Editing a nanobody against a SleB domain protein

The target is the cell wall hydrolase SleB domain-containing protein from a Verrucomicrobiales bacterium.

Target sequence: MEIISTKTIIAGVLKTYLAFVGVDYIDATELECLATNVYFEARDQDVLGQRAVAHVTLNRVKSPNFPNTICDVVKQGLTYKNRPDLPKKDRCQFSWYCDGKSDNIRLQRQNGQIVDIVYDAYWTATVEALEVIAARSKDPTNGATYYFAHNLVQPKWAKSFKVVATIEDHTFMRPE

Starting nanobody, numbered sequentially along the chain: EVQLVESGGGLVQAGGSLRLSCVASGITDGLISMAWYRQPPGNERDWVATIFKKFIFYADSVKGRFTVSRDNAKNTLYLQMNSLEPEDTATYYCWDDFRQIWGQGTLVTVSS

Backbone model:
């Protein structure tokens, strides 16, 4: 069994990205946090859905109502009072971070071949993360800072937030 | 109301330098994610450079010649343009990616 790290995939994406975009500074930890969030939240979505999750994440970073780093936004949630560095299970803004399951992305060989679907999904998520960070991507969510899987939750019209987009299985919202 | 106002454009000979400024008014939180775009005469608006926290990106055509920076105390975004070429002739626009607003633009003309 062979495990390929997210750092390896990110390095590959950056080498290819440099063919058309000069990169002077990269915060690799922040990029990994965004790419990983896009992967888990939108890996079964097309490019537009992945782009939307990346934009919502950055819209939060840019908002005074949320933490001001990508990694802190992605890991935001309830914590224990005596250990603010530990998330409470299932109390995070992004469920994959606190679901009690491994957050490692594993590529396994099957019959001597790597399962390319997981690799391609993380690669695509990393590309979308880079494009959004570089401000080269239009925000399809019109500034949303919240979203939900509308097949699972139906928000009431009386909420103070405005619905601003519906993309695939998700409804996107922002405060008024 | 938040507004972006670019300045520092003008006529310059090839090989010369210019420093563009973009002052954001109506902002109390500083600049978070900002970009420069340019529109050459008769062409589409093209991405030039982006600064977001510790991330800095450049279009390949300007890498090594242009430097984007910001001064959050003054809510000002800068573009230092060195070794200018006639192909750099364009109207340069400031873009606030968070607020999704453009500045008015400042014209840069590079003569041969």

All structures and outcomes here come from computation, and none is an experimental measurement.

Design 1 makes the edit S33H in the binder's CDR1, where the serine touches target K62. It is predicted to bind far better and becomes the baseline. H33 hydrogen-bonds to K62 and to the backbone of target I133, and rests against both residues. The histidine ring probably helps by bridging two target helices with polar contacts that serine is too short to make.

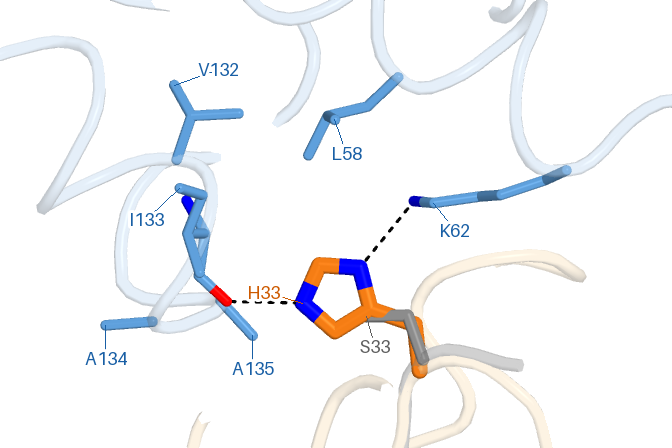
S33H beside target K62 and I133, with the old side chain gray, the new one orange and target residues blue. Only one of the repeated predictions is pictured each time, with dashes for its possible hydrogen bonds; the description keeps to bonds found in a majority of the models.

Design 2 tries F55Y in CDR2, where the phenylalanine lies against target I26, D27, E30, L31 and I133. The calculation strongly disfavors it, and F55 stays. Y55 loses E30 and L31. Binder I56 also loses its backbone hydrogen bond to target Y25, and binder F57 leaves target L130, although binder T50 gains target A135. The added hydroxyl may shift the loop, but that need not account for so large a drop.

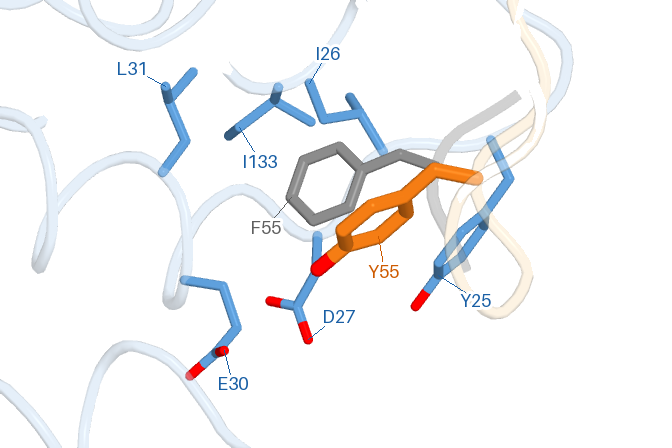
F55Y with target I26, D27, E30, L31 and I133.

Design 3 carries F57V. This CDR2 phenylalanine sits in a largely hydrophobic pocket formed by target Y17, V21, V23, I26, L130, I133 and A134. The design is predicted to bind more weakly and is dropped. Valine reaches only I26 and A134, and a new contact between binder K53 and target V61 does not compensate. Valine is nonpolar but apparently too small to fill the pocket.

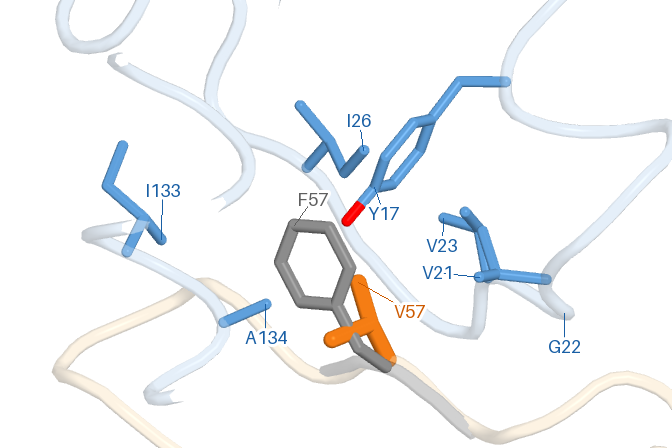
F57V among target Y17, V21, V23, I26, I133 and A134.

Design 4 introduces F98D in CDR3, where the ring touches target K62. The edit is predicted to be advantageous and joins H33 in the baseline. D98 still touches K62, without a salt bridge, while binder Y58 loses contact with target D24. The contacts do not explain the gain, though a smaller, polar side chain may be a better neighbor for a charged lysine.

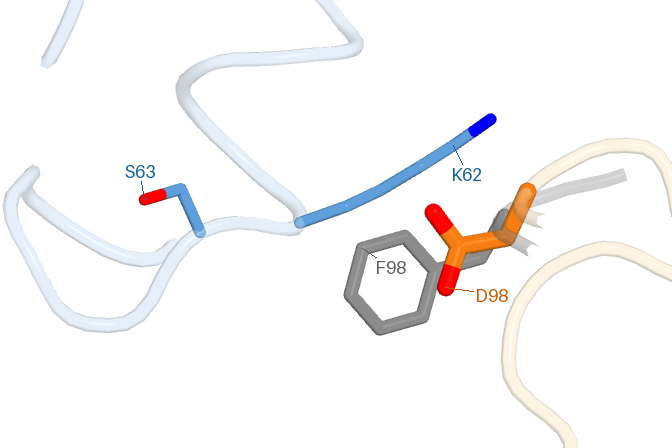
F98D near target K62 and S63.

Design 5 combines Y58W and D97N. In CDR2, Y58 makes a backbone hydrogen bond with target G22; in CDR3, D97 forms a salt bridge with target K62 and touches A135. By the model, this design is less likely to bind, so neither edit is kept. W58 retains the backbone bond and spreads over G22, V23 and D24. N97 keeps A135 but loses the salt bridge, and binder D98 pairs with K62 instead. Removing the charge at 97 is a plausible cost, but its effect cannot be separated from the tryptophan's.

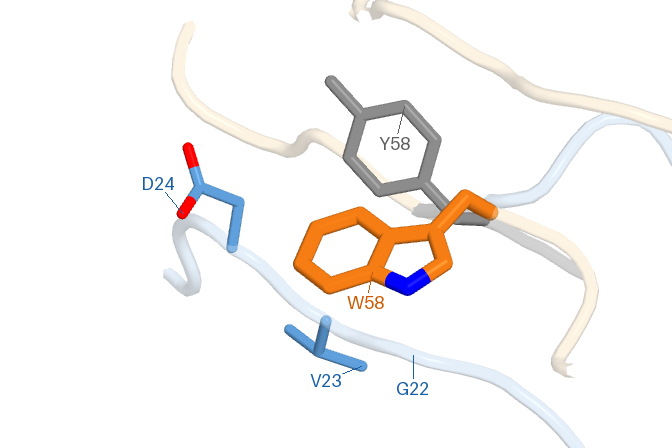
Y58W alongside target G22, V23 and D24.

Design 6 pairs Y58K with D98H. Binder Y58 is bonded through its backbone to target G22, and binder D98 touches target K62. The pair is predicted to bind more tightly, and both edits enter the baseline. K58 keeps the backbone bond, leans on G22 and adds a salt bridge with target D24. H98 stays against K62, and binder I32 and K53 gain contacts with target K62 and V61, respectively. The new charge pair may explain the improvement, although neither edit is tested alone.

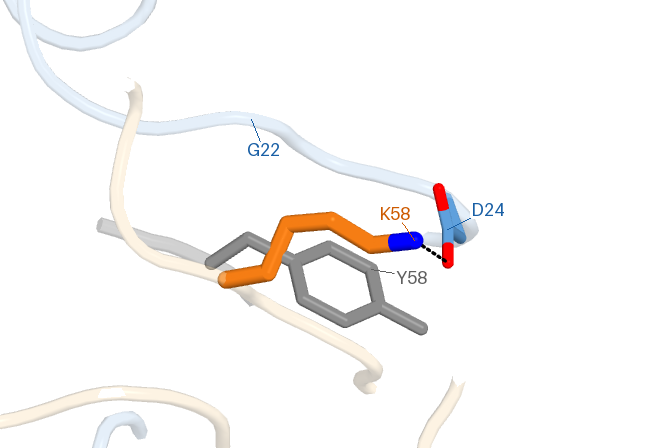
Y58K next to target G22 and D24.

Design 7 makes the edit H33Y, replacing the histidine that hydrogen-bonds to target K62 and the backbone of I133. It is predicted to be severely damaging, and H33 remains. The model cannot place this binder with confidence, so there are no new contacts to read. Tyrosine is longer and lacks histidine's ring nitrogens, so it may neither fit the space nor make the same bonds.

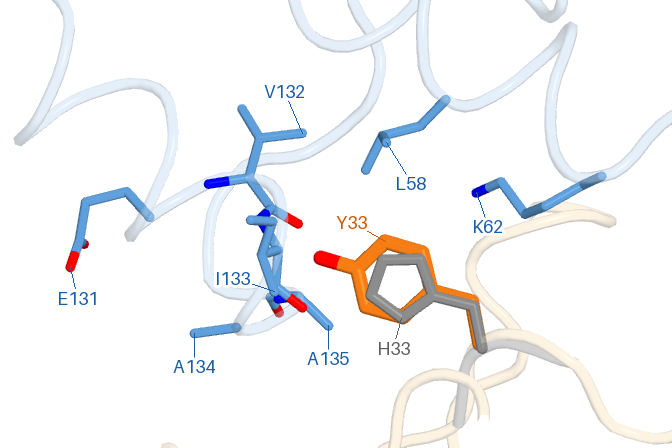
H33Y laid onto the earlier design's pose, near target L58, K62 and I133.

Design 8 introduces K58P and H98P. Binder K58 holds target G22 through its backbone and D24 through its charge, while binder H98 touches target K62. The design is predicted to bind far worse and is discarded. No reliable binding position emerges. Proline has no backbone NH and restricts the chain's shape, so it could disrupt pairing with the target strand at G22, and it cannot form the salt bridge. A distorted CDR3 could equally contribute.

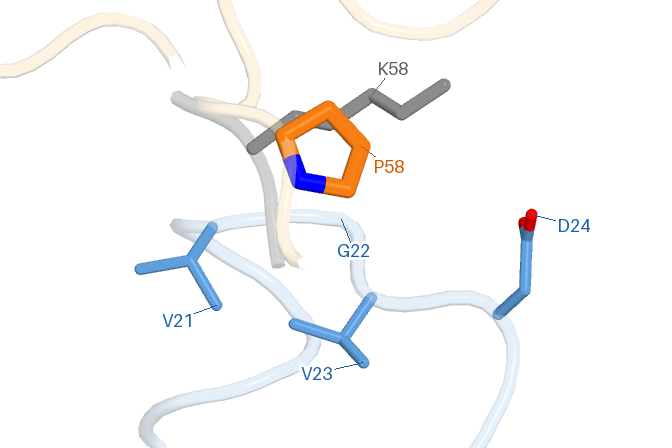
K58P beside the target stretch from V21 to D24.

Design 9 joins H33N to F55L. Binder H33 links target K62 and I133, and binder F55 covers target I26, D27, E30, L31 and I133. This combination is strongly disfavored by the calculation, and the baseline stands. The modelled placement is too uncertain to interpret. Asparagine may be too short to reproduce the histidine's bridge, but the leucine's share of the loss is unknown.

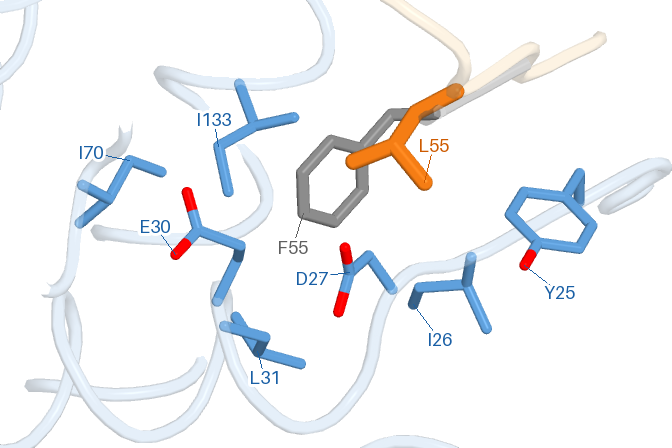
F55L laid onto the earlier design's pose, near target I26, D27, E30, L31 and I133.

Design 10 applies F55Y to the baseline that now includes K58 and H98, with F55 still against target I26, D27, E30, L31 and I133. Here the edit is predicted to be tolerated, with no gain, and F55 is retained. Y55 trades E30 and L31 for target Y25. As in design 2, binder I56 loses its bond to Y25 and binder F57 loses target L130. Similar losses with such different outcomes suggest that the cost of tyrosine depends on the rest of the binder, in a way the contacts do not reveal.

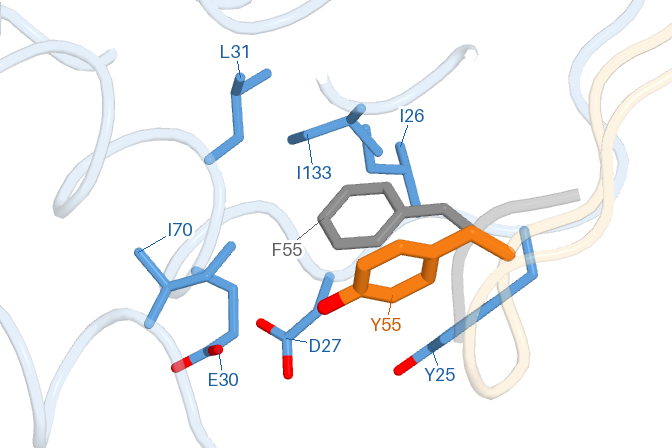
F55Y with target Y25, I26, D27, E30, L31 and I133.

Design 11 tries F57N, replacing the ring lodged among target Y17, V21, V23, I26, L130, I133 and A134. The model rates it less likely to bind, and F57 stays. Asparagine only grazes G22, V23, I26 and A134, and binder D60 loses contact with target F20. Together with the valine result, this suggests that the pocket needs a large hydrophobic side chain.

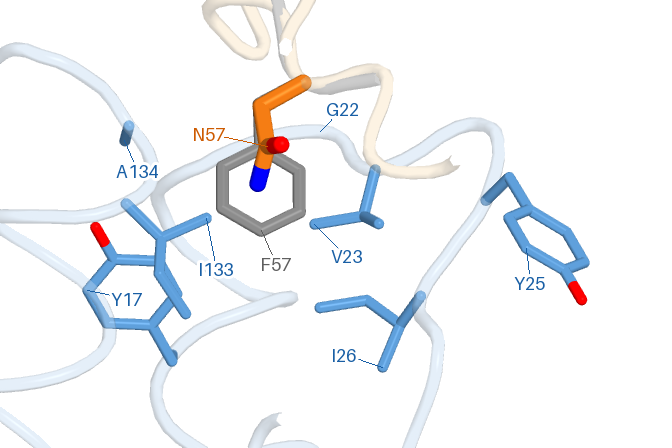
F57N among target Y17, G22, V23, I26, I133 and A134.

Design 12 carries I56L in CDR2. The isoleucine makes backbone hydrogen bonds with target D24 and Y25 and rests on D24. Predicted binding is about the same, so the baseline is unchanged. L56 preserves those interactions and also touches Y25, while binder K54 gains a backbone bond with target D27. This position probably works mainly through its backbone, which either side chain can support.

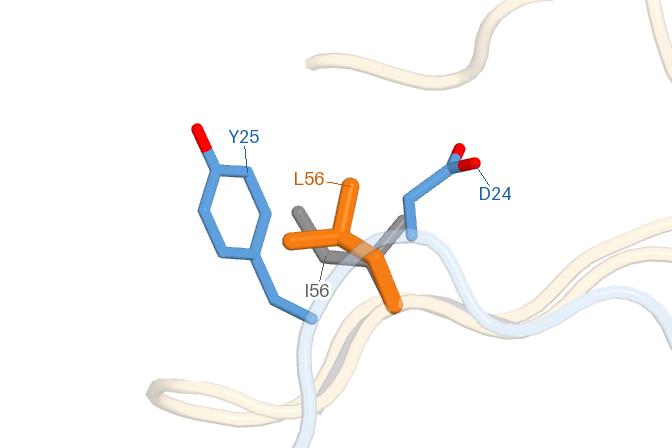
I56L against target D24 and Y25.

Design 13 makes the edit F55D, replacing the ring that contacts target I26, D27, E30, L31 and I133. The calculation neither favors nor disfavors it, and it is not carried forward. D55 touches I26 and hydrogen-bonds to the backbone of D27, while binder F52 picks up target I133. These contacts may offset the lost ring, which appears dispensable in this baseline.

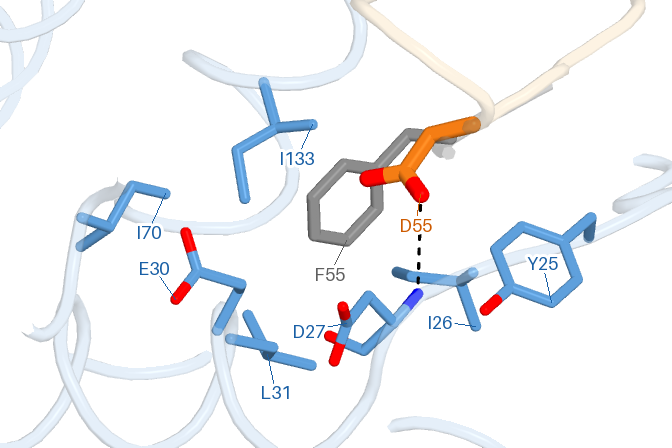
F55D near target I26, D27, E30, L31 and I133.

Design 14 introduces K54I in CDR2, where the lysine only brushes target Y25, I26 and D27. It is predicted to bind about as well as the baseline, which keeps K54. The isoleucine settles against D27, and binder K53 loses target V61. Position 54 seems too peripheral for this change of charge and shape to matter much.

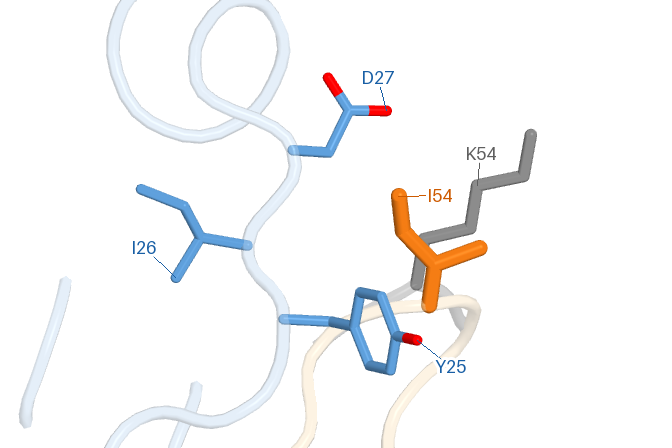
K54I beside target Y25, I26 and D27.

Design 15 tries F52W in CDR2, where the phenylalanine lies on target L58 and K62. The edit is predicted to be neutral and is not adopted. Tryptophan extends to target V61, I70 and I133, and binder K54 gains a backbone bond with target D27, but binder K53 loses V61. There appears to be room for the larger ring, yet broader contact brings no computed benefit.

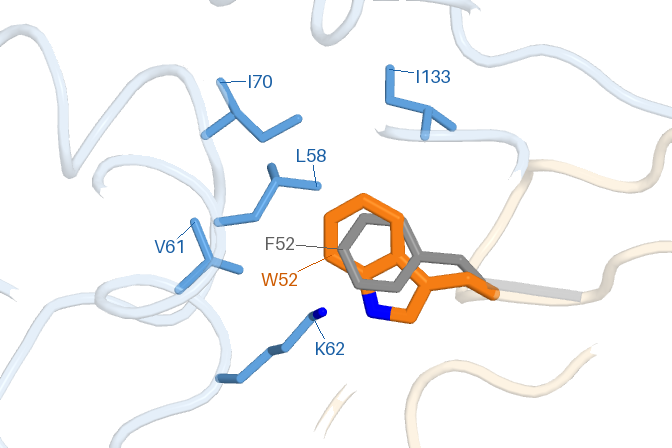
F52W among target L58, V61, K62, I70 and I133.

Design 16 carries Q100H in CDR3. The glutamine touches target D139 and hydrogen-bonds to its backbone. Predicted binding is essentially unchanged, and Q100 stays. Histidine keeps the contact but loses the hydrogen bond, which suggests that this bond contributes little.

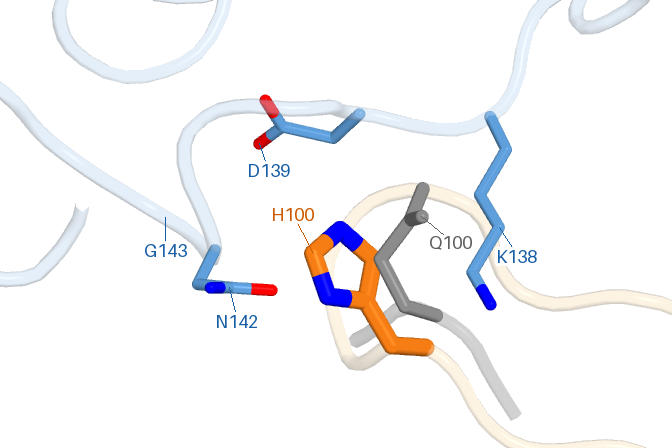
Q100H near target K138 and D139.

The best design overall is design 6, which differs from the start by S33H, Y58K and F98H. It is predicted to bind far better than the starting nanobody, and its interface is modelled with confidence.

Final sequence: EVQLVESGGGLVQAGGSLRLSCVASGITDGLIHMAWYRQPPGNERDWVATIFKKFIFKADSVKGRFTVSRDNAKNTLYLQMNSLEPEDTATYYCWDDHRQIWGQGTLVTVSS

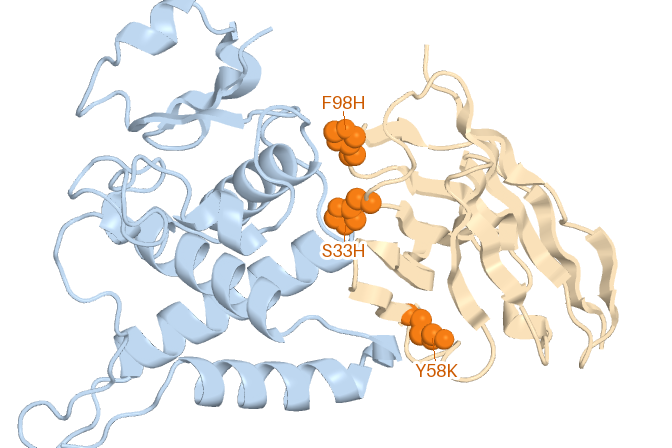
The final complex, with the target pale blue, the binder pale orange and side chains that differ from the start as orange spheres.

Against this target, the predictions favor histidine at binder position 33, bridging target K62 and the backbone of I133, and a large hydrophobic ring at 57, filling the pocket around target V21, V23, I26, L130 and A134. They favor a CDR2 backbone that pairs with the target strand through positions 56 and 58, with lysine at 58 facing target D24. Near target K62, they favor aspartate at 97 and a polar residue such as histidine at 98. The support for K58, D97 and H98 comes from paired edits and is less certain. Binder framework residues Y37, W47 and T50 bond to the target backbone at A134 and A135, but are never varied.

Binder positions 52, 54, 56 and 100 accept the substitutions tried without predicted gain. Position 55 accepts aspartate in the final background, while tyrosine there ranges from neutral to very costly. The predictions argue against tyrosine at 33 and small side chains at 57, and against the combinations W58 with N97, P58 with P98, and N33 with L55.